# A nanobody against a Nostoc TIGR04076 family protein

## The starting design

The starting design is a 112-residue nanobody, modelled against a TIGR04076 family protein from Nostoc, possibly a single domain of it. All structures and binding changes here are a model's predictions, not measurements.

Target: MGTIKDIQNGDLKCYVTVVDEKGKLYEGVGATFEVCKPEKYVNKKVKMSYGLENVSDCQSSEPCGKTIEEWLITNIEIQE

Starting nanobody: EVQLVESGGGLVQAGGSLRLSCVASGITLSEFLTAWYRQPPGNERDWVATITEDGTYYADSVKGRFTVSRDNAKNTLYLQMNSLEPEDTATYYCWDFMHNIWGQGTLVTVSS

Folding the sequences together gives this model.
């Protein structure tokens, strides 16, 4: 459980900044585009769920059709 | 300085076993999610195994042969690899989800 401080839409995935209950800051935590809703979640206390997702593994050139399985935040549940 | 350092790789015969270690320094390994990936020579990096607070998860290709574990007191992630096959030959990397950092890798070579 933690408080979301920022959500940024990236080229390949969404990036979340969160502070946990101990005050530790985590930047650049990967998330699916489905949860990429800063107006909904920023400054909210949340519980996050994780899953293994396919993410593009192309190096910012033309699409290569190749993906890598990567663990991402897949669901965010607002608490309170 | 923040680092993940893998060790325990080497040359092993098919059917053999190895145990890999990943020691974190400068950070505490996340209790939520840490993982092993591997990159076979000349190929893409593939997910191997993940440990979370709720359990362990494995790629189909290693299920039943590999066991991931974590010792939080030693800040160390482990991968026990049994019944090794030549296709397990790869550089093995550890990764921490919350810190989004990778280790340097340790090479495992499985000969027939």
């Amino acid at each position: 459980m933690g408080t979301i401080k920022d959500i940024q839409n990236g080229d390949l995935k969404c990036y979340v900044t969160v502070v946990d209950e101990k005050g530790k800051l985590y930047e650049g935590v990967g998330a699916t585009f489905e949860v990429c809703k800063p107006e909904k979640y920023v400054n909210k206390k949340v519980k996050m769920s994780y899953g293994l997702e396919n993410v593009s593994d192309c190096q910012s050139s033309e699409p290569c059709g190749k993906t890598i399985e990567e663990w991402l935040i897949t669901n965010i549940e607002i608490q309170e | 300085e923040v680092q993940l350092v893998e060790s325990g790789g080497g040359l092993v015969q098919a059917g053999g076993s190895l145990r890999l270690s990943c020691v974190a320094s400068g950070i505490t390994l996340s209790e939520f999610l840490t993982a092993w990936y591997r990159q076979p020579p000349g190929n893409e990096r593939d997910w191997v195994a993940t440990i979370t607070e709720d359990g362990t998860y494995y790629a189909d290709s290693v299920k039943g042969r590999f066991t991931v574990s974590r010792d939080n007191a030693k800040n160390t992630l482990y991968l026990q690899m049994n019944s090794l096959e030549p296709e397990d030959t790869a550089t093995y990397y550890c990764w921490d989800f919350m810190h989004n950092i990778w280790g340097q890798g340790t090479l495992v070579t499985v000969s027939s």

Numbering runs sequentially along each chain, without an antibody scheme.

The nanobody gathers L33, W47, T50, Y57, W95 and F97 around the target's W71, to which T50 also hydrogen-bonds. In the binder's CDR3 loop, F97 reaches across target V29, Y50, L72 and I73, while M98 and H99 rest on target Y26. Framework Y37 touches target I68 and hydrogen-bonds to the backbone of target E69.

Each round edits the binder and is compared with the working design, the best so far.

## CDR1 and the contacts around target W71

Round 1 combines L33F and F97Y, which are predicted to weaken binding. Both original residues lie against target Y50 and W71, and the variant has no reliable docked position. A bulkier ring and an added hydroxyl may crowd this patch, though their effects cannot be separated.

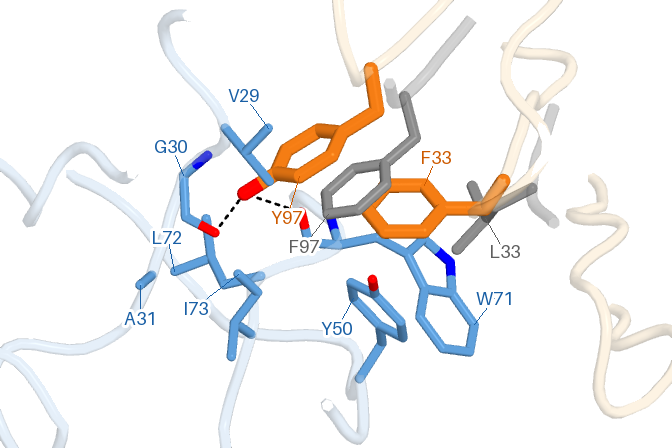
L33F and F97Y near target V29, Y50 and W71, with old side chains gray, new ones orange and target residues blue. These views use one predicted model apiece and draw its polar contacts as dashes; the text goes by what most predictions agree on, which may be fewer bonds.

In round 2, L33Q with F97L is expected to lower affinity. The model again cannot settle on a complex. Glutamine brings a polar amide to the target's aromatic Y50 and W71, and leucine lacks phenylalanine's flat face, so either could loosen the packing.

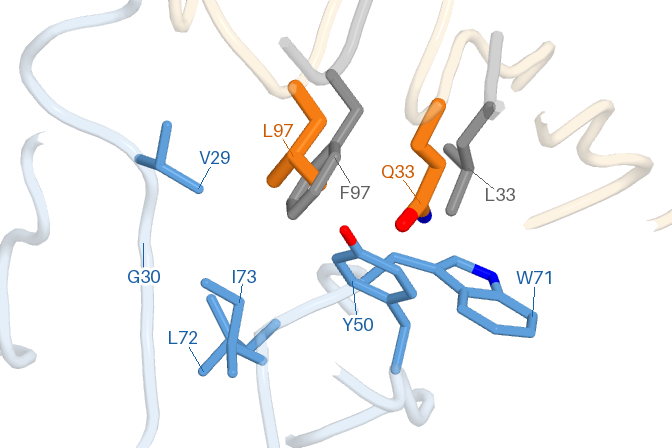
L33Q and F97L beside target V29, Y50, W71 and I73.

With round 3's T28D, the complex is predicted to form about as readily. Neither side chain at this CDR1 position holds a steady contact. Binder E31 now sits near the like-charged target D20, at no evident cost. The edit is not kept.

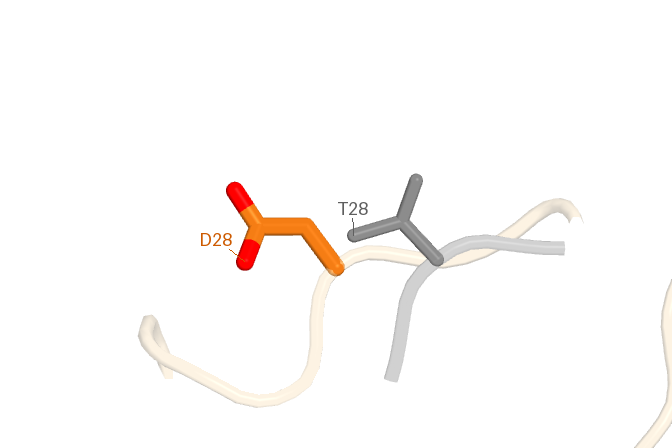
T28D, with no target residue close enough to draw.

## CDR2 against target W71

Round 4's variant, T50L with Y57I, is modelled as a worse binder. Both original residues pack against target W71. Leucine cannot make threonine's hydrogen bond, and isoleucine has no aromatic ring. Either loss might explain why no dependable binding arrangement emerges.

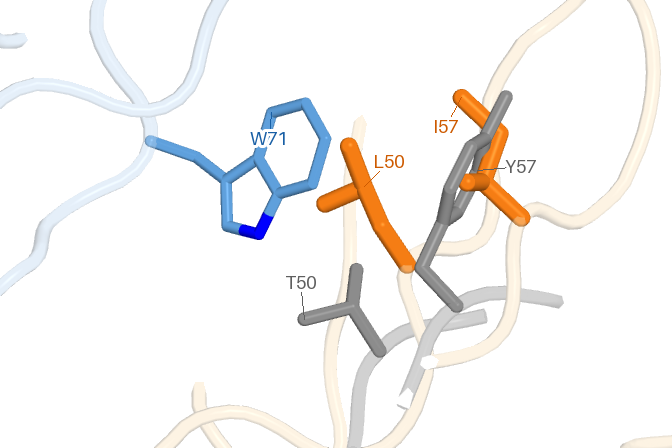
T50L and Y57I around target W71.

In round 5, Y57G alone is predicted to weaken binding. Glycine removes the side chain that lay against target W71, and the docking becomes uncertain. This suggests that the tyrosine matters in its own right, although glycine may also loosen the backbone.

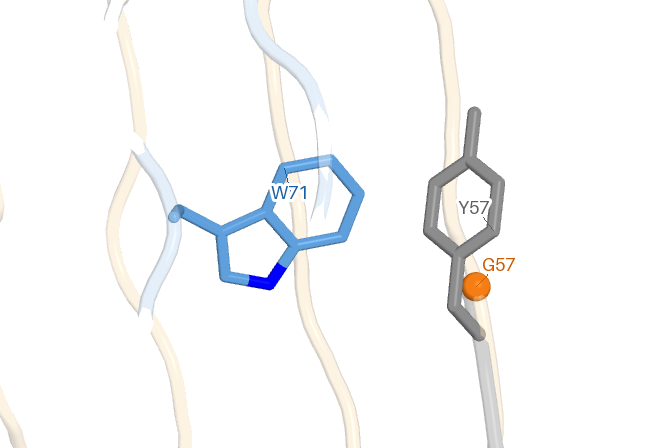
Y57G next to target W71.

## CDR3 and its neighbors

Round 6 pairs F97I with H99R and is expected to lower affinity. Branched isoleucine replaces the ring spanning the target's hydrophobic patch, and long, charged arginine replaces the histidine on target Y26. Without a trustworthy complex, neither can be singled out.

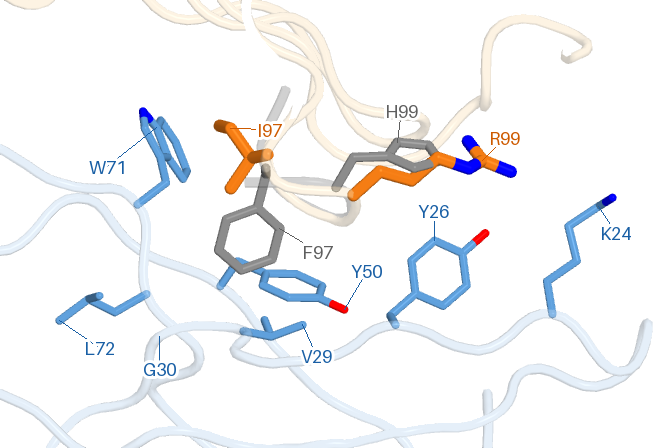
F97I and H99R near target K24, Y26, V29 and W71.

With F97Y and M98L in round 7, the complex is predicted to form less readily. Its geometry is unresolved. Binder M98 originally lies on target Y26 and V29, where leucine may adapt less well than flexible methionine. The hydroxyl added at 97 may also suit its greasy surroundings poorly.

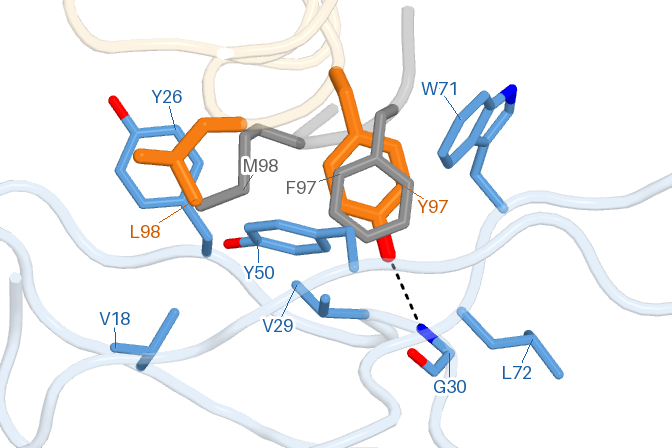
F97Y and M98L by target Y26, V29, Y50 and W71.

Round 8's L33V and M98A give a worse predicted binder, with no convincing placement on the target. Both edits shorten hydrophobic side chains, plausibly leaving gaps over target Y50 and W71 at one site and Y26 and V29 at the other.

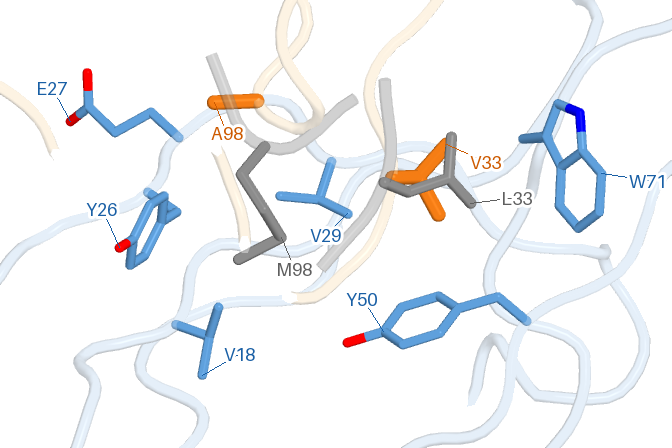
L33V and M98A near target Y26, V29, Y50 and W71.

In round 9, Y57T with W95F is predicted to weaken binding. Both shrink aromatic residues that touch target W71, and the model no longer places the nanobody with confidence. Less cover for that tryptophan is a likely cause, consistent with Y57G.

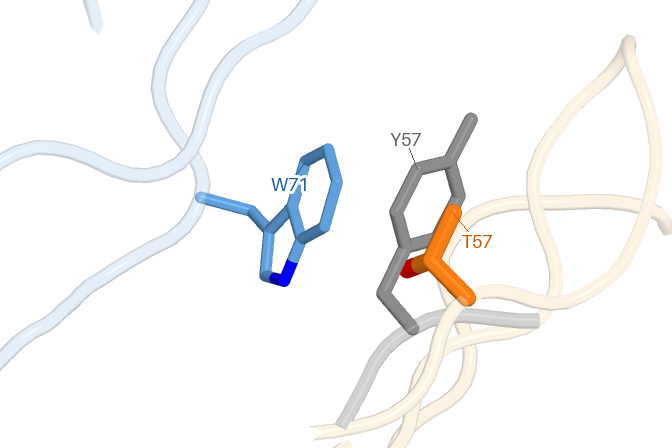
Y57T beside target W71.

Round 10's F97V is expected to lower affinity. No firm docking remains to inspect, but valine is probably too short to bridge target V29, Y50, W71, L72 and I73 as phenylalanine does. This single edit isolates the importance of position 97.

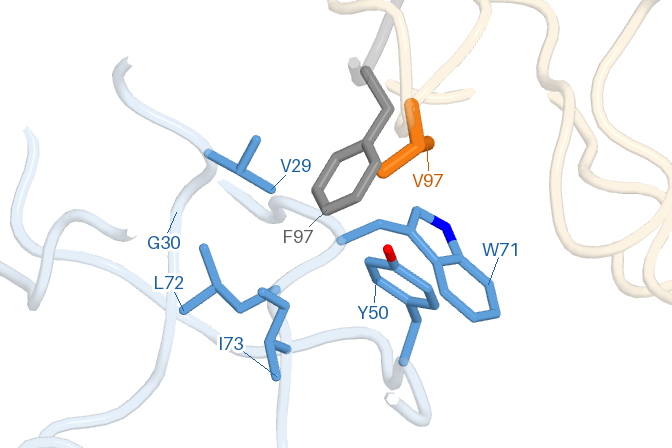
F97V among target V29, Y50, W71, L72 and I73.

With E31D and H99G in round 11, the complex is predicted to form far more readily. Binder position 31 has no steady contact before or after, while G99 only grazes the target Y26 that histidine packed against. The nanobody shifts, bringing its F32 onto target D20 and M48 and its T52 onto target Y50. Removing histidine may allow this new seating, but neither edit is tested alone. Both enter the working design.

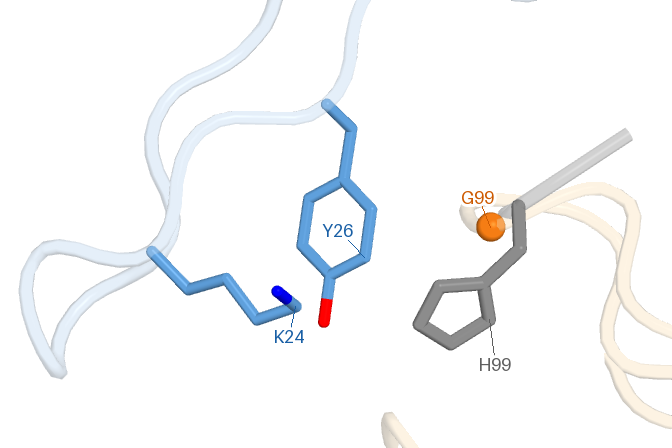
H99G near target K24 and Y26.

## The loops facing target M48 and Y50

Round 12's E53S variant is modelled as a far worse binder. The CDR2 glutamate only brushes target M1, K47 and M48, and serine keeps no steady contact. Losing negative charge near K47 may matter, but such light contacts do not explain so large a drop.

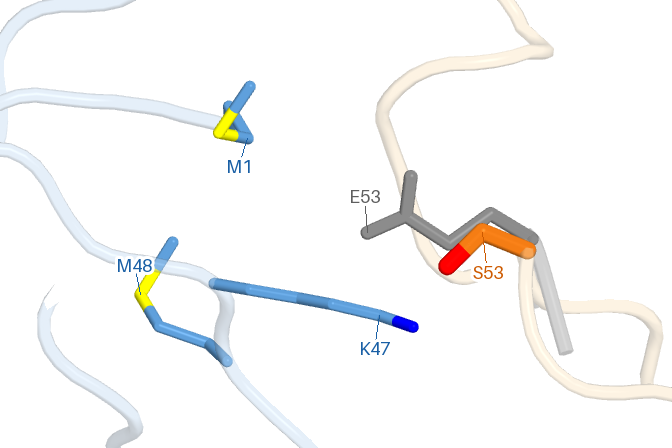
E53S near target M1, K47 and M48.

In round 13, F97L alone is predicted to weaken binding greatly. Leucine retains target V29 and Y50 but loses W71, L72 and I73, and binder T52 leaves target Y50. A hydrogen bond regained between binder Y37 and the target E69 backbone does not compensate. Hydrophobicity alone appears insufficient without the ring's reach.

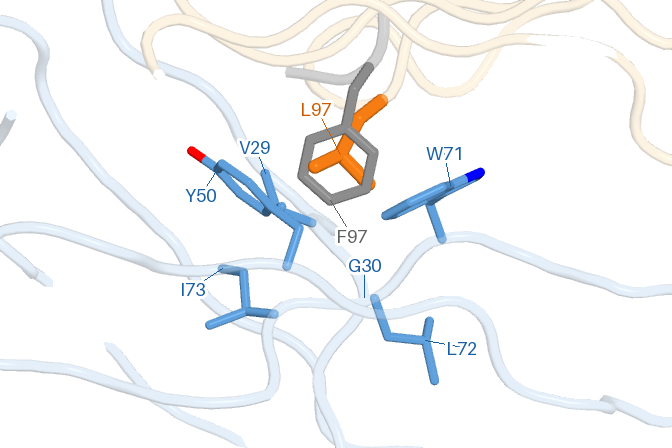
F97L facing target V29, Y50, W71, L72 and I73.

Round 14's F32V is expected to lower affinity sharply. The phenylalanine rests on target M1, D20 and M48, whereas valine holds no steady contact. Binder T52 also loses target Y50, binder M98 loses target V18, and the salt bridge from binder D54 to target K47 breaks. The ring therefore seems to steady the seating of the neighboring loops.

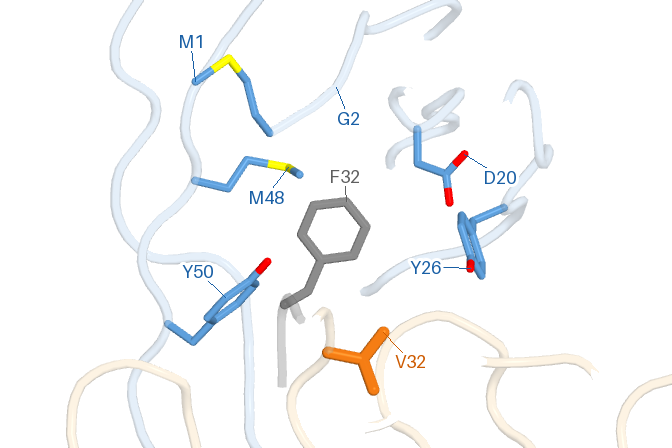
F32V near target M1, D20, Y26 and M48.

With G55D in round 15, the complex is predicted to form more readily. Neither residue touches the target steadily, so contacts do not explain the gain. Aspartate might restrain CDR2 or add useful charge on the loop facing target K47. The edit joins the working design.

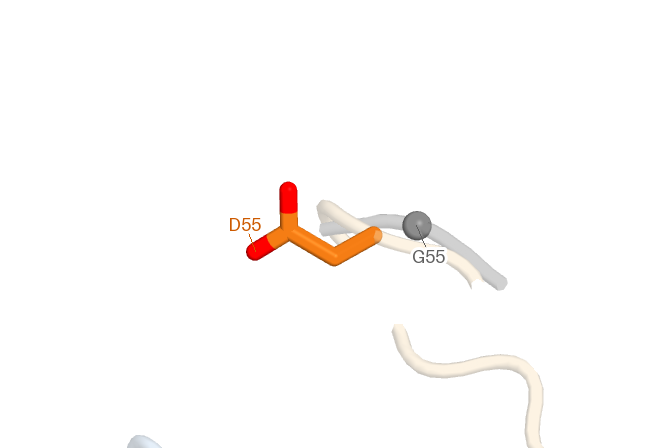
G55D, with no target residue within drawing range.

Round 16's L33Y and M98Y give a far worse predicted binder, with no dependable docked structure. Binder L33 fits against target Y50 and W71, and M98 now nestles among target V18, Y26, V29 and M48. A large, rigid tyrosine may overfill either site.

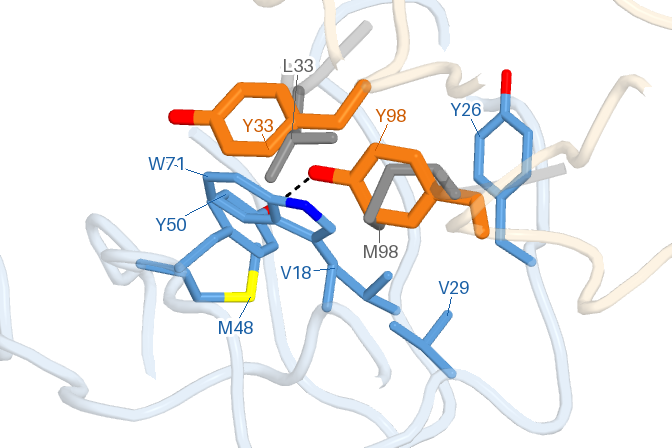
L33Y and M98Y near target V18, Y26, M48, Y50 and W71.

## The complete interface

The best design carries E31D, H99G and G55D. It is predicted to bind far better than the start, and its interface is modelled with confidence.

Final nanobody: EVQLVESGGGLVQAGGSLRLSCVASGITLSDFLTAWYRQPPGNERDWVATITEDDTYYADSVKGRFTVSRDNAKNTLYLQMNSLEPEDTATYYCWDFMGNIWGQGTLVTVSS

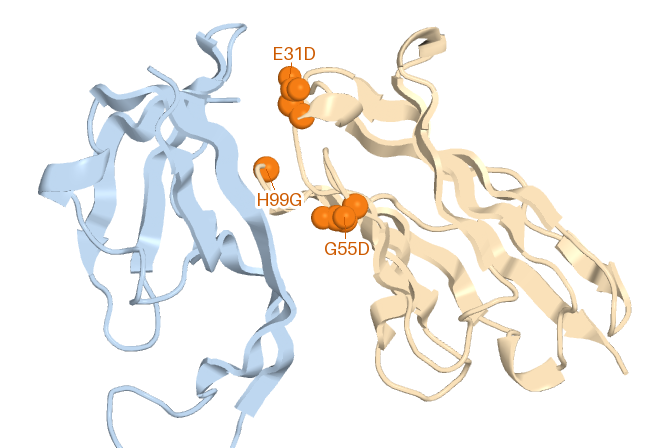
The final complex, with the target pale blue, the binder pale orange and side chains that differ from the start as orange spheres.

The predictions favor enclosing target W71 with binder L33, W47, T50, Y57, W95 and F97. Single edits best support phenylalanine at 97, tyrosine at 57 and, over target D20 and M48, phenylalanine at 32. Paired edits more tentatively support leucine at 33, hydrogen-bonding threonine at 50, tryptophan at 95 and flexible methionine at 98.

At the rim, the predictions favor an acidic CDR2: E53 hydrogen-bonds to target Y50 in the final model, D54 pairs with target K47, and D55 helps without steady contact. Glycine at 99 is favored in combination with aspartate at 31. The changes to avoid are shrinking the aromatic residues at 32, 57 and 97, replacing E53 with serine and, less certainly, putting bulky rings at 33 or 98.